# Changing an antibody Fv against a DUF4224 domain-containing protein

The target is a DUF4224 domain-containing protein from Betaproteobacteria.

Target sequence (residues written without a prefix): MFLTPDEIAKLTGRKVRRLQVEQLRTMGIPFYVNAVGRPVVVRSILESKKEPAQPRERWQPKVLRTA

Starting Fv (heavy chain H: and light chain L:, each numbered sequentially): VH: QVQLVQSGSELKKPGASVKVSCKASGYTLTHYAIHWVRQAPGQGLEWMGWIFDYESEATYADDFKGRFVFSLDTSVSTAYLQISSLKAEDTAVYYCARFLFNDPEKDYWGQGTLVTVSS VL: DIVMTQSPLSLPVTPGEPASISCKSSQSLLDEFLKINLLAWYLQKPGQSPQLLIYWASNRASGVPDRFSGSGSGTDFTLKISRVEAEDVGVYYCKQNYRSIAFGQGTKLEIK

Here is the predicted structure of the unmutated complex.
């Protein structure tokens, strides 16, 4: 689901939607702009990096000893 | 696969103009800013600013307000940097880049474009 | 504007020895909502574009060897290489993207 407007304000530290968009761009957070011009952020984008850093891939990733 | 592929090197005389292209593939430009970064010979990385298509408005770092213009053509997924009234001090490699917060393996840099300004 | 200050600017290292690079910011890079520092480390090898090493101060990017580690929070950050190899030569940059974008001056790592 999406972040609430209050969560967007806390995430960006901004209340004005234009400044919220600028902050999201600065932080590199992907977002959409809805029909009324407000930024929309999918919650799962922010949560995917809070899990422990456990390798999901095998010991030998796609990038092997080639060169 | 996401790639940023820049146009080739340019040799220009002072007073000329140059337009560097940065073609994006593998993603939609409308979701992410394209940043421009300058690196003069033997110098460090210098952020120039960014552009985002939604408002067609660019943000420029203070030192790059004036002769430097960013633009986008979303129909061909390409960002542009135009430098007018070229000076010798504009000699540098110019990079386009995309910076991401939560998926850093999708942090992409173009290969750089060398612009040389000499008489 | 947030000023990023790296030290040292030149770092000659004997192969196999550790290396440490400091990056200090003039303002905190910690986002209090996310509890994450918006600081990254890049390596620019000779003739190449910068490549991401570390994000969020301490997370290694995919494919980066575990001899690279990042630490710190707020305003003080460190990149460490436990054992320098010949392929590690280049210029290391820290970058903040919490308030605008700024790079450190770079640290040139050389084999002596």
């Amino acid at each position: 689901m999406f972040l609430t407007p209050d969560e967007i304000a806390k995430l960006t530290g901004r209340k004005v939607r234009r400044l919220q968009v600028e902050q999201l761009r600065t932080m590199g957070i992907p977002f959409y702009v809805n029909a009324v011009g407000r930024p929309v952020v999918v919650r799962s984008i922010l949560e995917s990096k809070k899990e422990p850093a456990q390798p999901r891939e095998r010991w030998q990733p796609k990038v092997l000893r080639t060169a | 696969q996401v790639q940023l592929v820049q146009s080739g090197s340019e040799l220009k005389k002072p007073g000329a103009s140059v337009k560097v292209s940065c073609k994006a593939s593998g993603y939609t430009l409308t979701h992410y800013a394209i940043h421009w970064v300058r690196q003069a010979p033997g110098q460090g990385l210098e952020w120039m600013g960014w552009i985002f298509d939604y408002e067609s408005e660019a943000t420029y770092a203070d030192d790059f307000k004036g002769r430097f213009v960013f633009s986008l053509d979303t129909s061909v997924s390409t960002a542009y940097l135009q430098i007018s009234s070229l000076k010798a001090e504009d000699t540098a490699v110019y990079y386009c880049a995309r910076f991401l917060f939560n998926d850093p393996e999708k942090d992409y840099w173009g290969q750089g474009t060398l612009v040389t300004v000499s008489s | 504007d947030i000023v990023m200050t790296q030290s040292p600017l030149s770092l000659p290292v004997t192969p196999g020895e550790p290396a440490s690079i400091s990056c200090k910011s003039s303002q905190s890079l910690l986002d209090e909502f996310l509890k994450i520092n918006l600081l990254a480390w890049y390596l620019q090898k000779p003739g190449q574009s910068p490549q991401l090493l570390i994000y969020w101060a301490s997370n290694r990017a995919s494919g980066v060897p575990d001899r690279f580690s990042g630490s710190g929070s707020g305003t003080d950050f460190t990149l460490k290489i436990s054992r320098v190899e010949a392929e590690d030569v280049g210029v290391y940059y820290c970058k903040q993207n919490y308030r605008s974008i700024a790079f450190g001056q770079g640290t040139k790592l050389e084999i002596k």

All structures and binding outcomes here are computed predictions, not measurements.

## 1. L:Asp31Asn and L:Ser100Gly

Here L:Asp31Asn and L:Ser100Gly together raise predicted binding over the starting design. In CDR-L1, the aspartate only grazes Leu11 and Met27, whereas the asparagine hydrogen-bonds to the Leu11 backbone. An amide can donate to a backbone carbonyl, which a charged carboxylate cannot. In CDR-L3, L:Gly100 trades the serine's faint touch on Thr26 for a backbone hydrogen bond to Gln23.

The pose shifts, bringing H:His35 and H:Trp50 against Thr26. This mutant cannot divide the credit between its changes, and both go into the template, the best design so far.

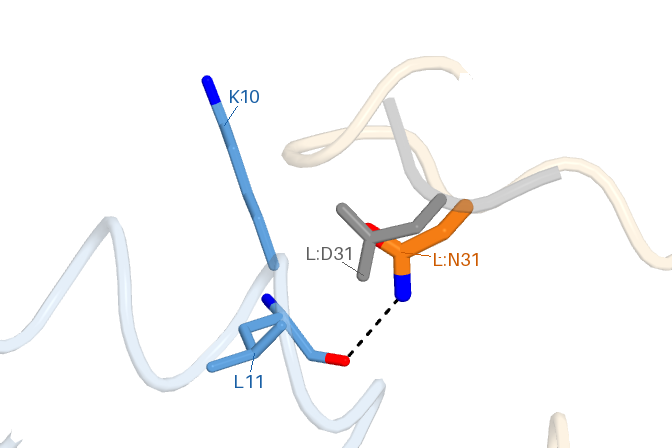
L:Asp31Asn near Lys10 and Leu11, with the old binder overlaid on the new pose; close-ups show the old side chain in gray, the new in orange and target residues in blue. Only one of the repeated predictions is pictured each time, with dashes for its possible hydrogen bonds; the discussion ignores those that don't recur across predictions.

## 2. H:Pro104Asn and L:Phe33Pro

Pairing H:Pro104Asn with L:Phe33Pro makes predicted binding far worse. In the template, L:Phe33 of CDR-L1 lies against Leu3, Glu7, Lys10, Leu11 and Leu46, while H:Pro104 in CDR-H3 has no lasting contact. The mutant cannot be placed reliably on the target. Losing the ring is a plausible cause, but adding or removing a proline could also reshape either loop.

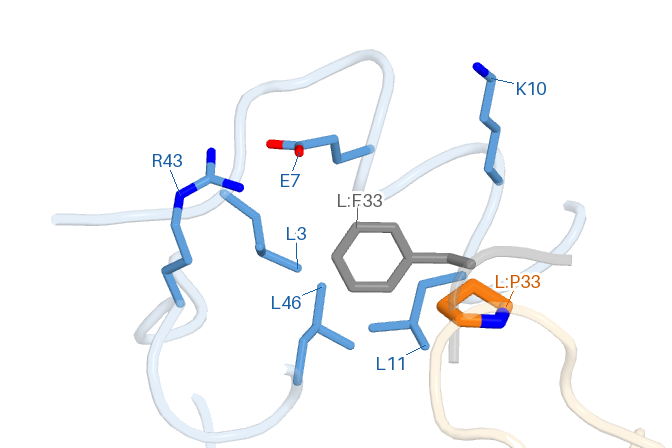
L:Phe33Pro with Leu3, Glu7, Lys10, Leu11, Arg43 and Leu46.

## 3. L:Phe33Leu and L:Ile101Tyr

The variant with L:Phe33Leu and L:Ile101Tyr is predicted to bind worse. L:Leu33 keeps Glu7, Lys10 and Leu11 but no longer reaches Leu3 or Leu46. In CDR-L3, L:Ile101 rests on Thr26, whereas the bulkier tyrosine only brushes Thr26 and Met27. The pose moves, and H:Thr59 loses its hydrogen bond to Glu22. Both changes loosen packing, so either could be responsible.

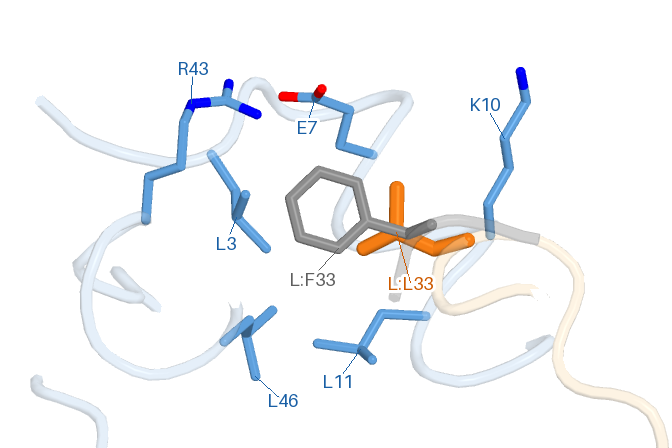
L:Phe33Leu with Leu3, Glu7, Lys10, Leu11, Arg43 and Leu46.

## 4. H:Phe52Tyr

Here H:Phe52Tyr raises predicted binding. This CDR-H2 ring already lies against Arg25, on a target helix. Tyrosine keeps that packing and adds a hydrogen bond to the arginine, which probably helps. The change joins the template.

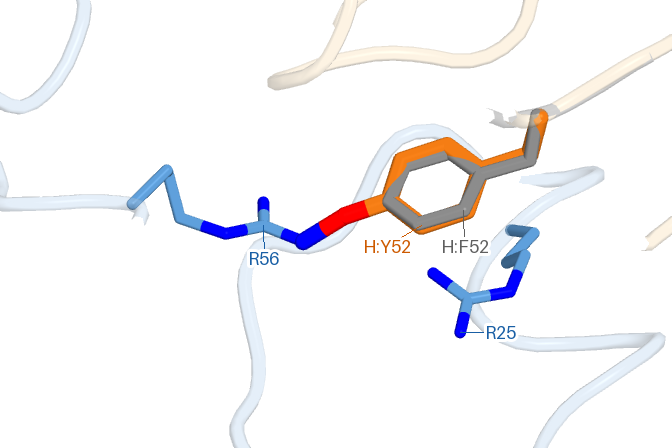
H:Phe52Tyr with Arg25 and Arg56, the old binder overlaid on the new pose.

## 5. H:Phe101Tyr

H:Phe101Tyr makes no real difference to predicted binding. Either ring at this CDR-H3 position sits against Ile29 and Leu46, with main-chain hydrogen bonds to Met27 and Gly28. The hydroxyl adds a bond to the Leu46 backbone, but H:Asn102 loses its packing against Ile45, perhaps cancelling the gain. The template keeps phenylalanine.

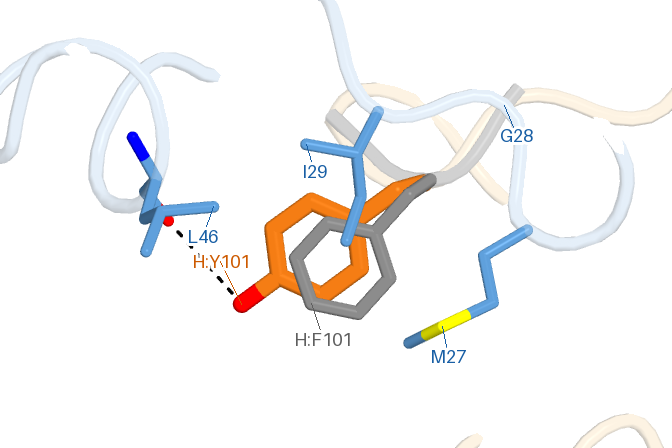
H:Phe101Tyr with Met27, Gly28, Ile29 and Leu46.

## 6. H:His31Thr

The H:His31Thr variant is expected to bind about as well as the template. The CDR-H1 histidine only skims Gln54, and threonine makes no lasting contact, so little seems to be at stake. The salt bridge from H:Arg98 to Glu51 also disappears without evident cost. Histidine stays.

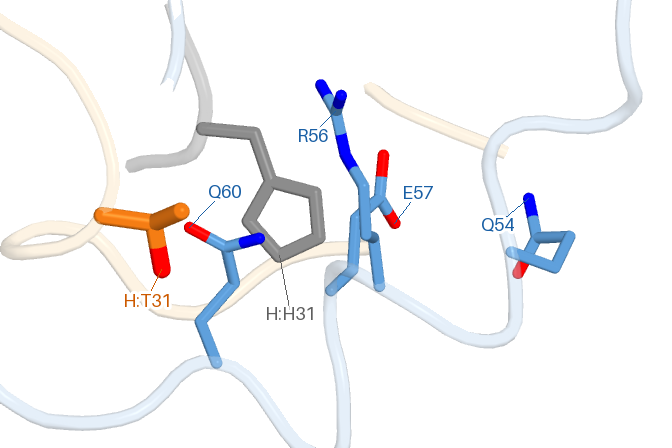
H:His31Thr with the target's Gln54, Arg56, Glu57 and Gln60.

## 7. H:Thr30Glu and H:Trp50Gly

Here H:Thr30Glu with H:Trp50Gly lowers predicted binding. Neither residue at H:30 engages the target. H:Trp50 in CDR-H2, however, covers Glu22, Arg25 and Thr26 and hydrogen-bonds to Thr26, and glycine replaces none of this. The pose shifts, with H:Trp47 meeting Thr26 while H:His35 leaves it. The missing indole is the likelier cause, though it is not tested alone.

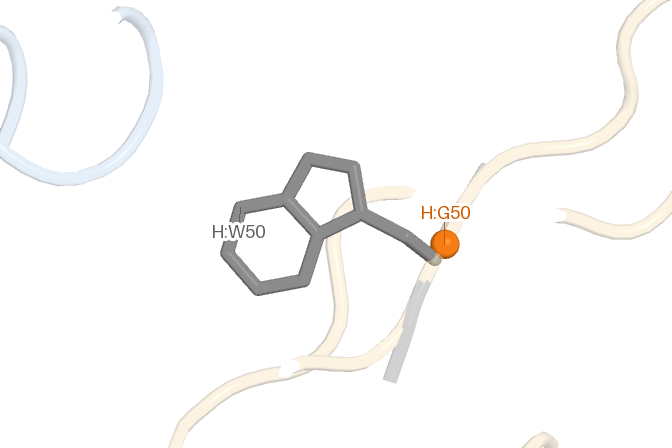
H:Trp50Gly, the old binder overlaid on the new pose, with no target residue near enough to draw.

## 8. H:Arg98Tyr

With H:Arg98Tyr, the Fv is predicted to bind much as before. The CDR-H3 arginine forms a salt bridge with Glu51, while tyrosine has no stable partner. In the shifted pose, H:Tyr52 gives up its hydrogen bond to Arg25 and reaches Ala67. The bridge appears dispensable, perhaps because water competes well for charges on a target loop. The template is unchanged.

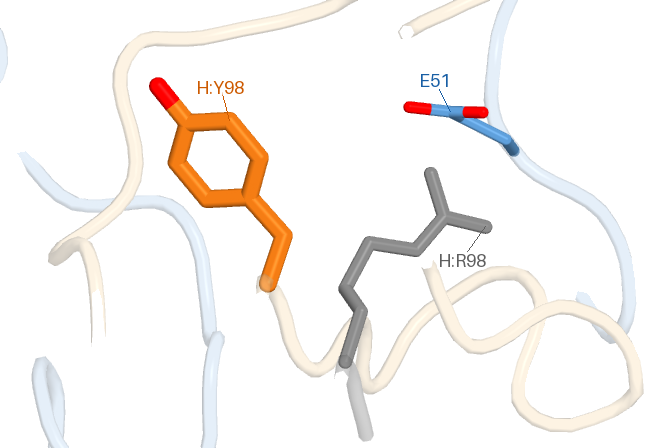
H:Arg98Tyr with Glu51.

## 9. H:Asp103Arg and L:Asn31Asp

The variant combining H:Asp103Arg and L:Asn31Asp binds far worse in the prediction. In CDR-H3, a glancing contact with Lys49 becomes one with Ser48, and the positive charge may be unwelcome near Lys49 and Lys50. L:Asp31 still touches Leu11 but lacks the hydrogen bond to its backbone. The pose also moves, and this pair alone cannot show which change does the damage.

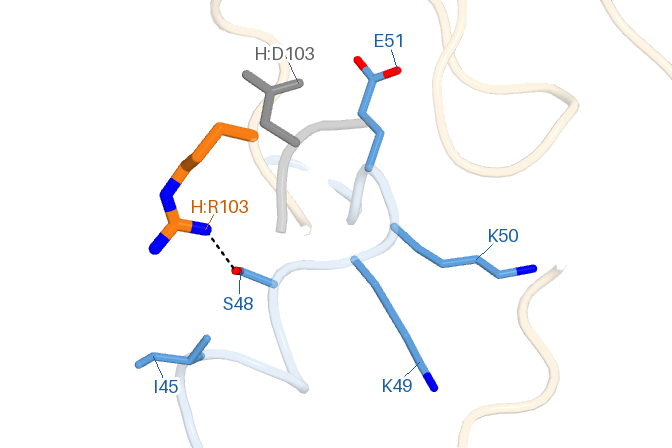
H:Asp103Arg with Ile45, Ser48, Lys49, Lys50 and Glu51.

## 10. L:Asn31Asp

Here L:Asn31Asp alone lowers predicted binding sharply. The bond to the Leu11 backbone gives way to faint contacts with Lys10, Leu11 and Met27. The backbone bonds from H:Phe101 to Met27 and from L:Gly100 to Gln23 go too, so the position may help seat the whole Fv. This reversal supports a real role for asparagine in mutant 1 and could by itself account for mutant 9.

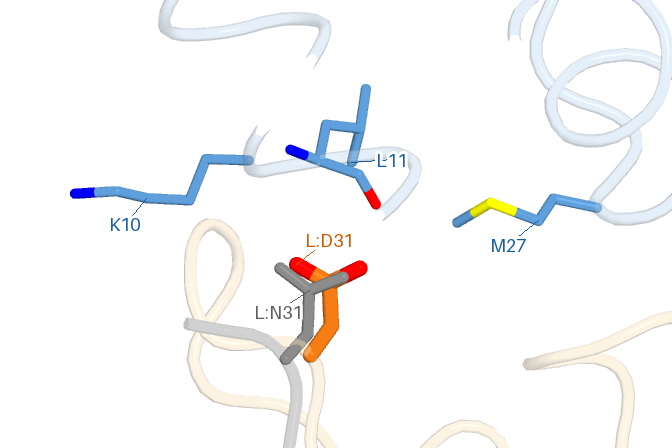
L:Asn31Asp with Lys10, Leu11 and Met27.

## 11. H:Thr59Ile and H:Asp103Thr

H:Thr59Ile plus H:Asp103Thr leaves predicted binding about where it was. In CDR-H2, isoleucine keeps the threonine's packing against Glu22 but cannot hydrogen-bond to it. H:Thr103 grazes Lys49 just as the aspartate does. Unless the changes offset each other, neither that bond nor the negative charge matters much. Neither change is kept.

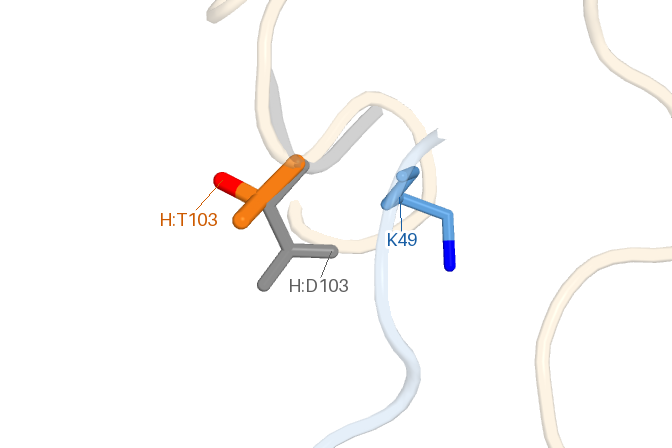
H:Asp103Thr with Lys49, the old binder overlaid on the new pose.

## 12. H:Glu57Met

The H:Glu57Met variant is predicted to bind worse. The CDR-H2 glutamate lies against Arg25 and forms a salt bridge with it. Methionine is similarly long but uncharged, and finds no lasting contact. This bridge seems to matter more than the one to Glu51, possibly because H:Trp50 and H:Tyr52 partly shelter Arg25.

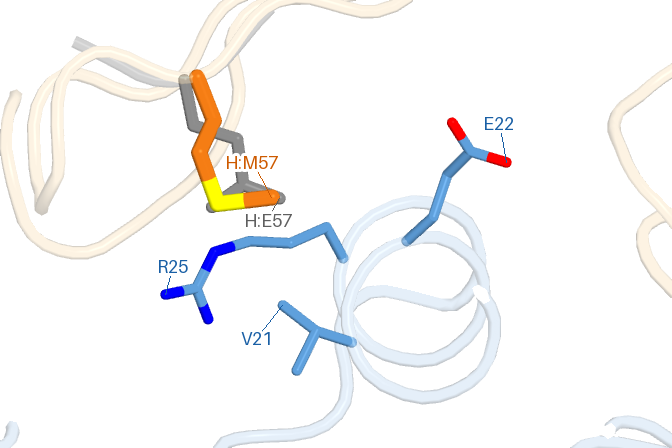
H:Glu57Met with Val21, Glu22 and Arg25.

## 13. H:Tyr52Lys

Here H:Tyr52Lys causes a large drop in predicted binding. Lysine still touches Arg25 and, in a shifted pose, bonds to the Ala67 backbone. But it replaces the ring and its hydrogen bond with a positive charge beside the arginine. Repulsion and lost aromatic packing would explain why it trails tyrosine so badly.

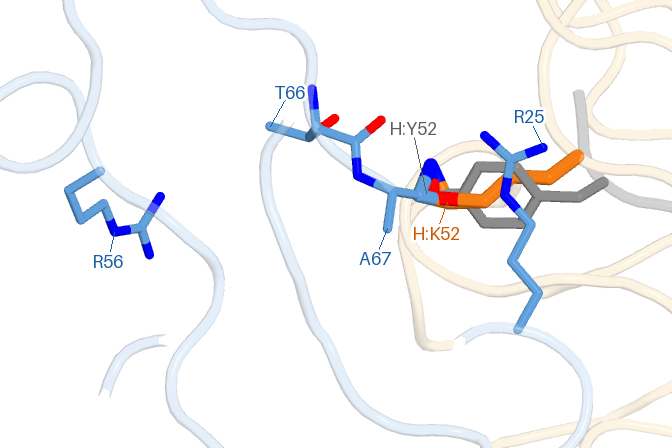
H:Tyr52Lys with Arg25, Arg56, Thr66 and Ala67.

## 14. L:Asn31Gly

L:Asn31Gly makes the Fv bind worse in the prediction. Glycine loses the bond to the Leu11 backbone, and new packing of H:Phe101 and L:Leu38 against Met27 does not make up for it. The drop is milder than with aspartate, suggesting that a missing donor hurts and a carboxylate in its place hurts more.

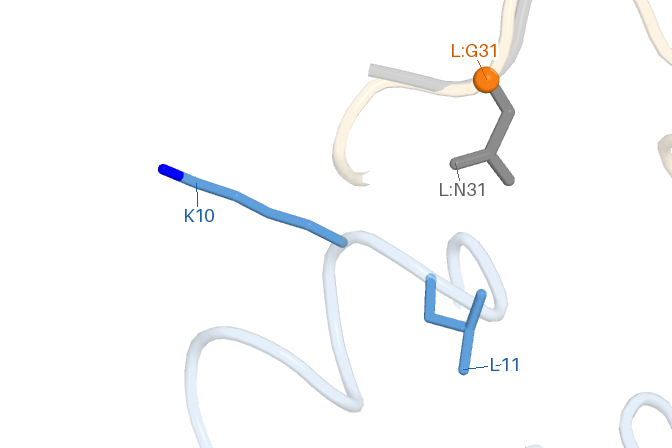
L:Asn31Gly with Lys10 and Leu11.

## 15. H:His31Thr and L:Arg99Ile

The variant with H:His31Thr and L:Arg99Ile is expected to bind worse. H:Thr31 again loses the light touch on Gln54, which is harmless in mutant 6, so suspicion falls on CDR-L3. There L:Arg99 hydrogen-bonds to the Gly13 backbone and lies along Arg14, whereas isoleucine only brushes Arg14 and Gln23. The arginine's reach and bonding apparently outweigh the nearby like charge.

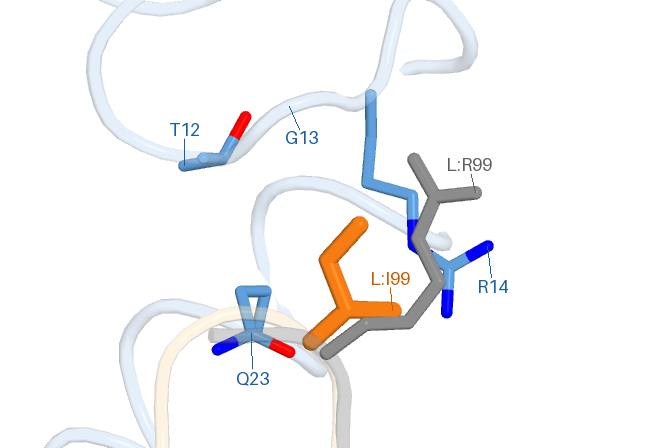
L:Arg99Ile with Thr12, Gly13, Arg14 and Gln23.

## 16. L:Tyr98Ser

Here L:Tyr98Ser raises predicted binding. Both residues bond to Gln23 through the CDR-L3 backbone, so the ring is not needed for that contact. H:Tyr52 loses its hydrogen bond to Arg25, so that bond is not essential either. The contacts do not explain the gain. Serine joins the template.

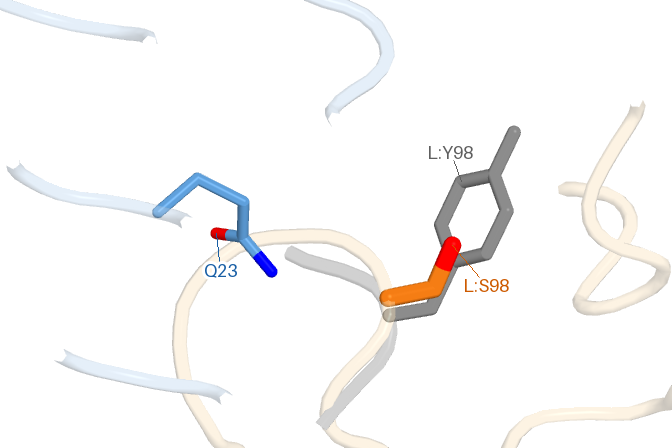
L:Tyr98Ser with Gln23.

## 17. L:Asn97Thr

L:Asn97Thr leaves predicted binding essentially the same. This CDR-L3 position also holds Gln23 through its backbone, which threonine does just as well. The pose shifts, restoring the bond from H:Tyr52 to Arg25 and bringing H:Asn102 against Pro30, without net benefit. Asparagine stays.

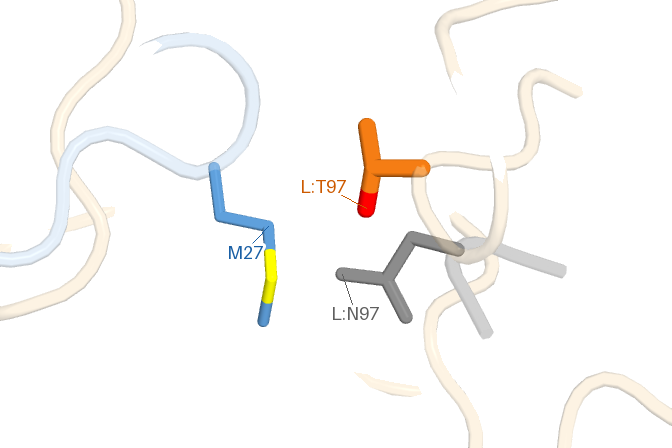
L:Asn97Thr with Met27.

## 18. H:Asn102Leu and L:Asn97Thr

The variant with H:Asn102Leu and L:Asn97Thr is predicted to bind about as well as the template. L:Thr97 again keeps the bond to Gln23. In CDR-H3, H:Asn102 bonds to the backbones of Ile45 and Ser48 and touches Ile45 and Pro52. Leucine instead nestles against Ile29, Ile45 and Leu46, while H:Phe101 loses Leu46. This looks like an even trade of polar for hydrophobic contact, and neither change is kept.

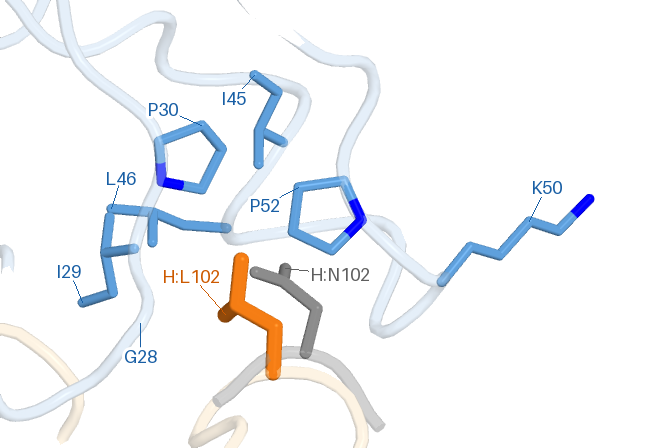
H:Asn102Leu with Gly28, Ile29, Pro30, Ile45, Leu46, Lys50 and Pro52.

## The resulting design and what the target favors

The best design is mutant 16, carrying H:Phe52Tyr, L:Asp31Asn, L:Tyr98Ser and L:Ser100Gly. It is predicted to bind far better than the start, with moderate confidence in the modelled interface.

Its sequence: VH: QVQLVQSGSELKKPGASVKVSCKASGYTLTHYAIHWVRQAPGQGLEWMGWIYDYESEATYADDFKGRFVFSLDTSVSTAYLQISSLKAEDTAVYYCARFLFNDPEKDYWGQGTLVTVSS VL: DIVMTQSPLSLPVTPGEPASISCKSSQSLLNEFLKINLLAWYLQKPGQSPQLLIYWASNRASGVPDRFSGSGSGTDFTLKISRVEAEDVGVYYCKQNSRGIAFGQGTKLEIK

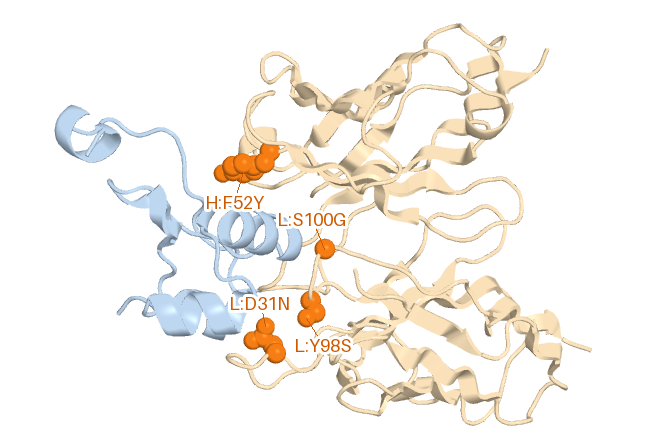
The whole final complex, with the target in pale blue, the binder in pale orange and side chains that differ from the start as orange spheres.

On the target's first helix, the predictions favor a neutral hydrogen-bond donor facing the Leu11 backbone, supplied by L:Asn31. They also lean toward a large hydrophobic ring at L:33 spanning Leu3, Leu11 and Leu46, though that evidence comes from paired changes.

Around Arg25 and Thr26, they favor tyrosine at H:52, a negative charge at H:57 and probably tryptophan at H:50. Gln23 is held by the CDR-L3 backbone, where small L:Ser98 is preferred to tyrosine, and L:Arg99 appears useful for reaching Gly13 and Arg14. Position H:101 bonds to the backbones of Met27 and Gly28 and accepts either phenylalanine or tyrosine. Positions H:31, H:59, H:98, H:102 and L:97 tolerate the replacements tried.

The predictions argue most clearly against aspartate or glycine at L:31, lysine at H:52, and trading the H:57 carboxylate for a hydrophobic side chain.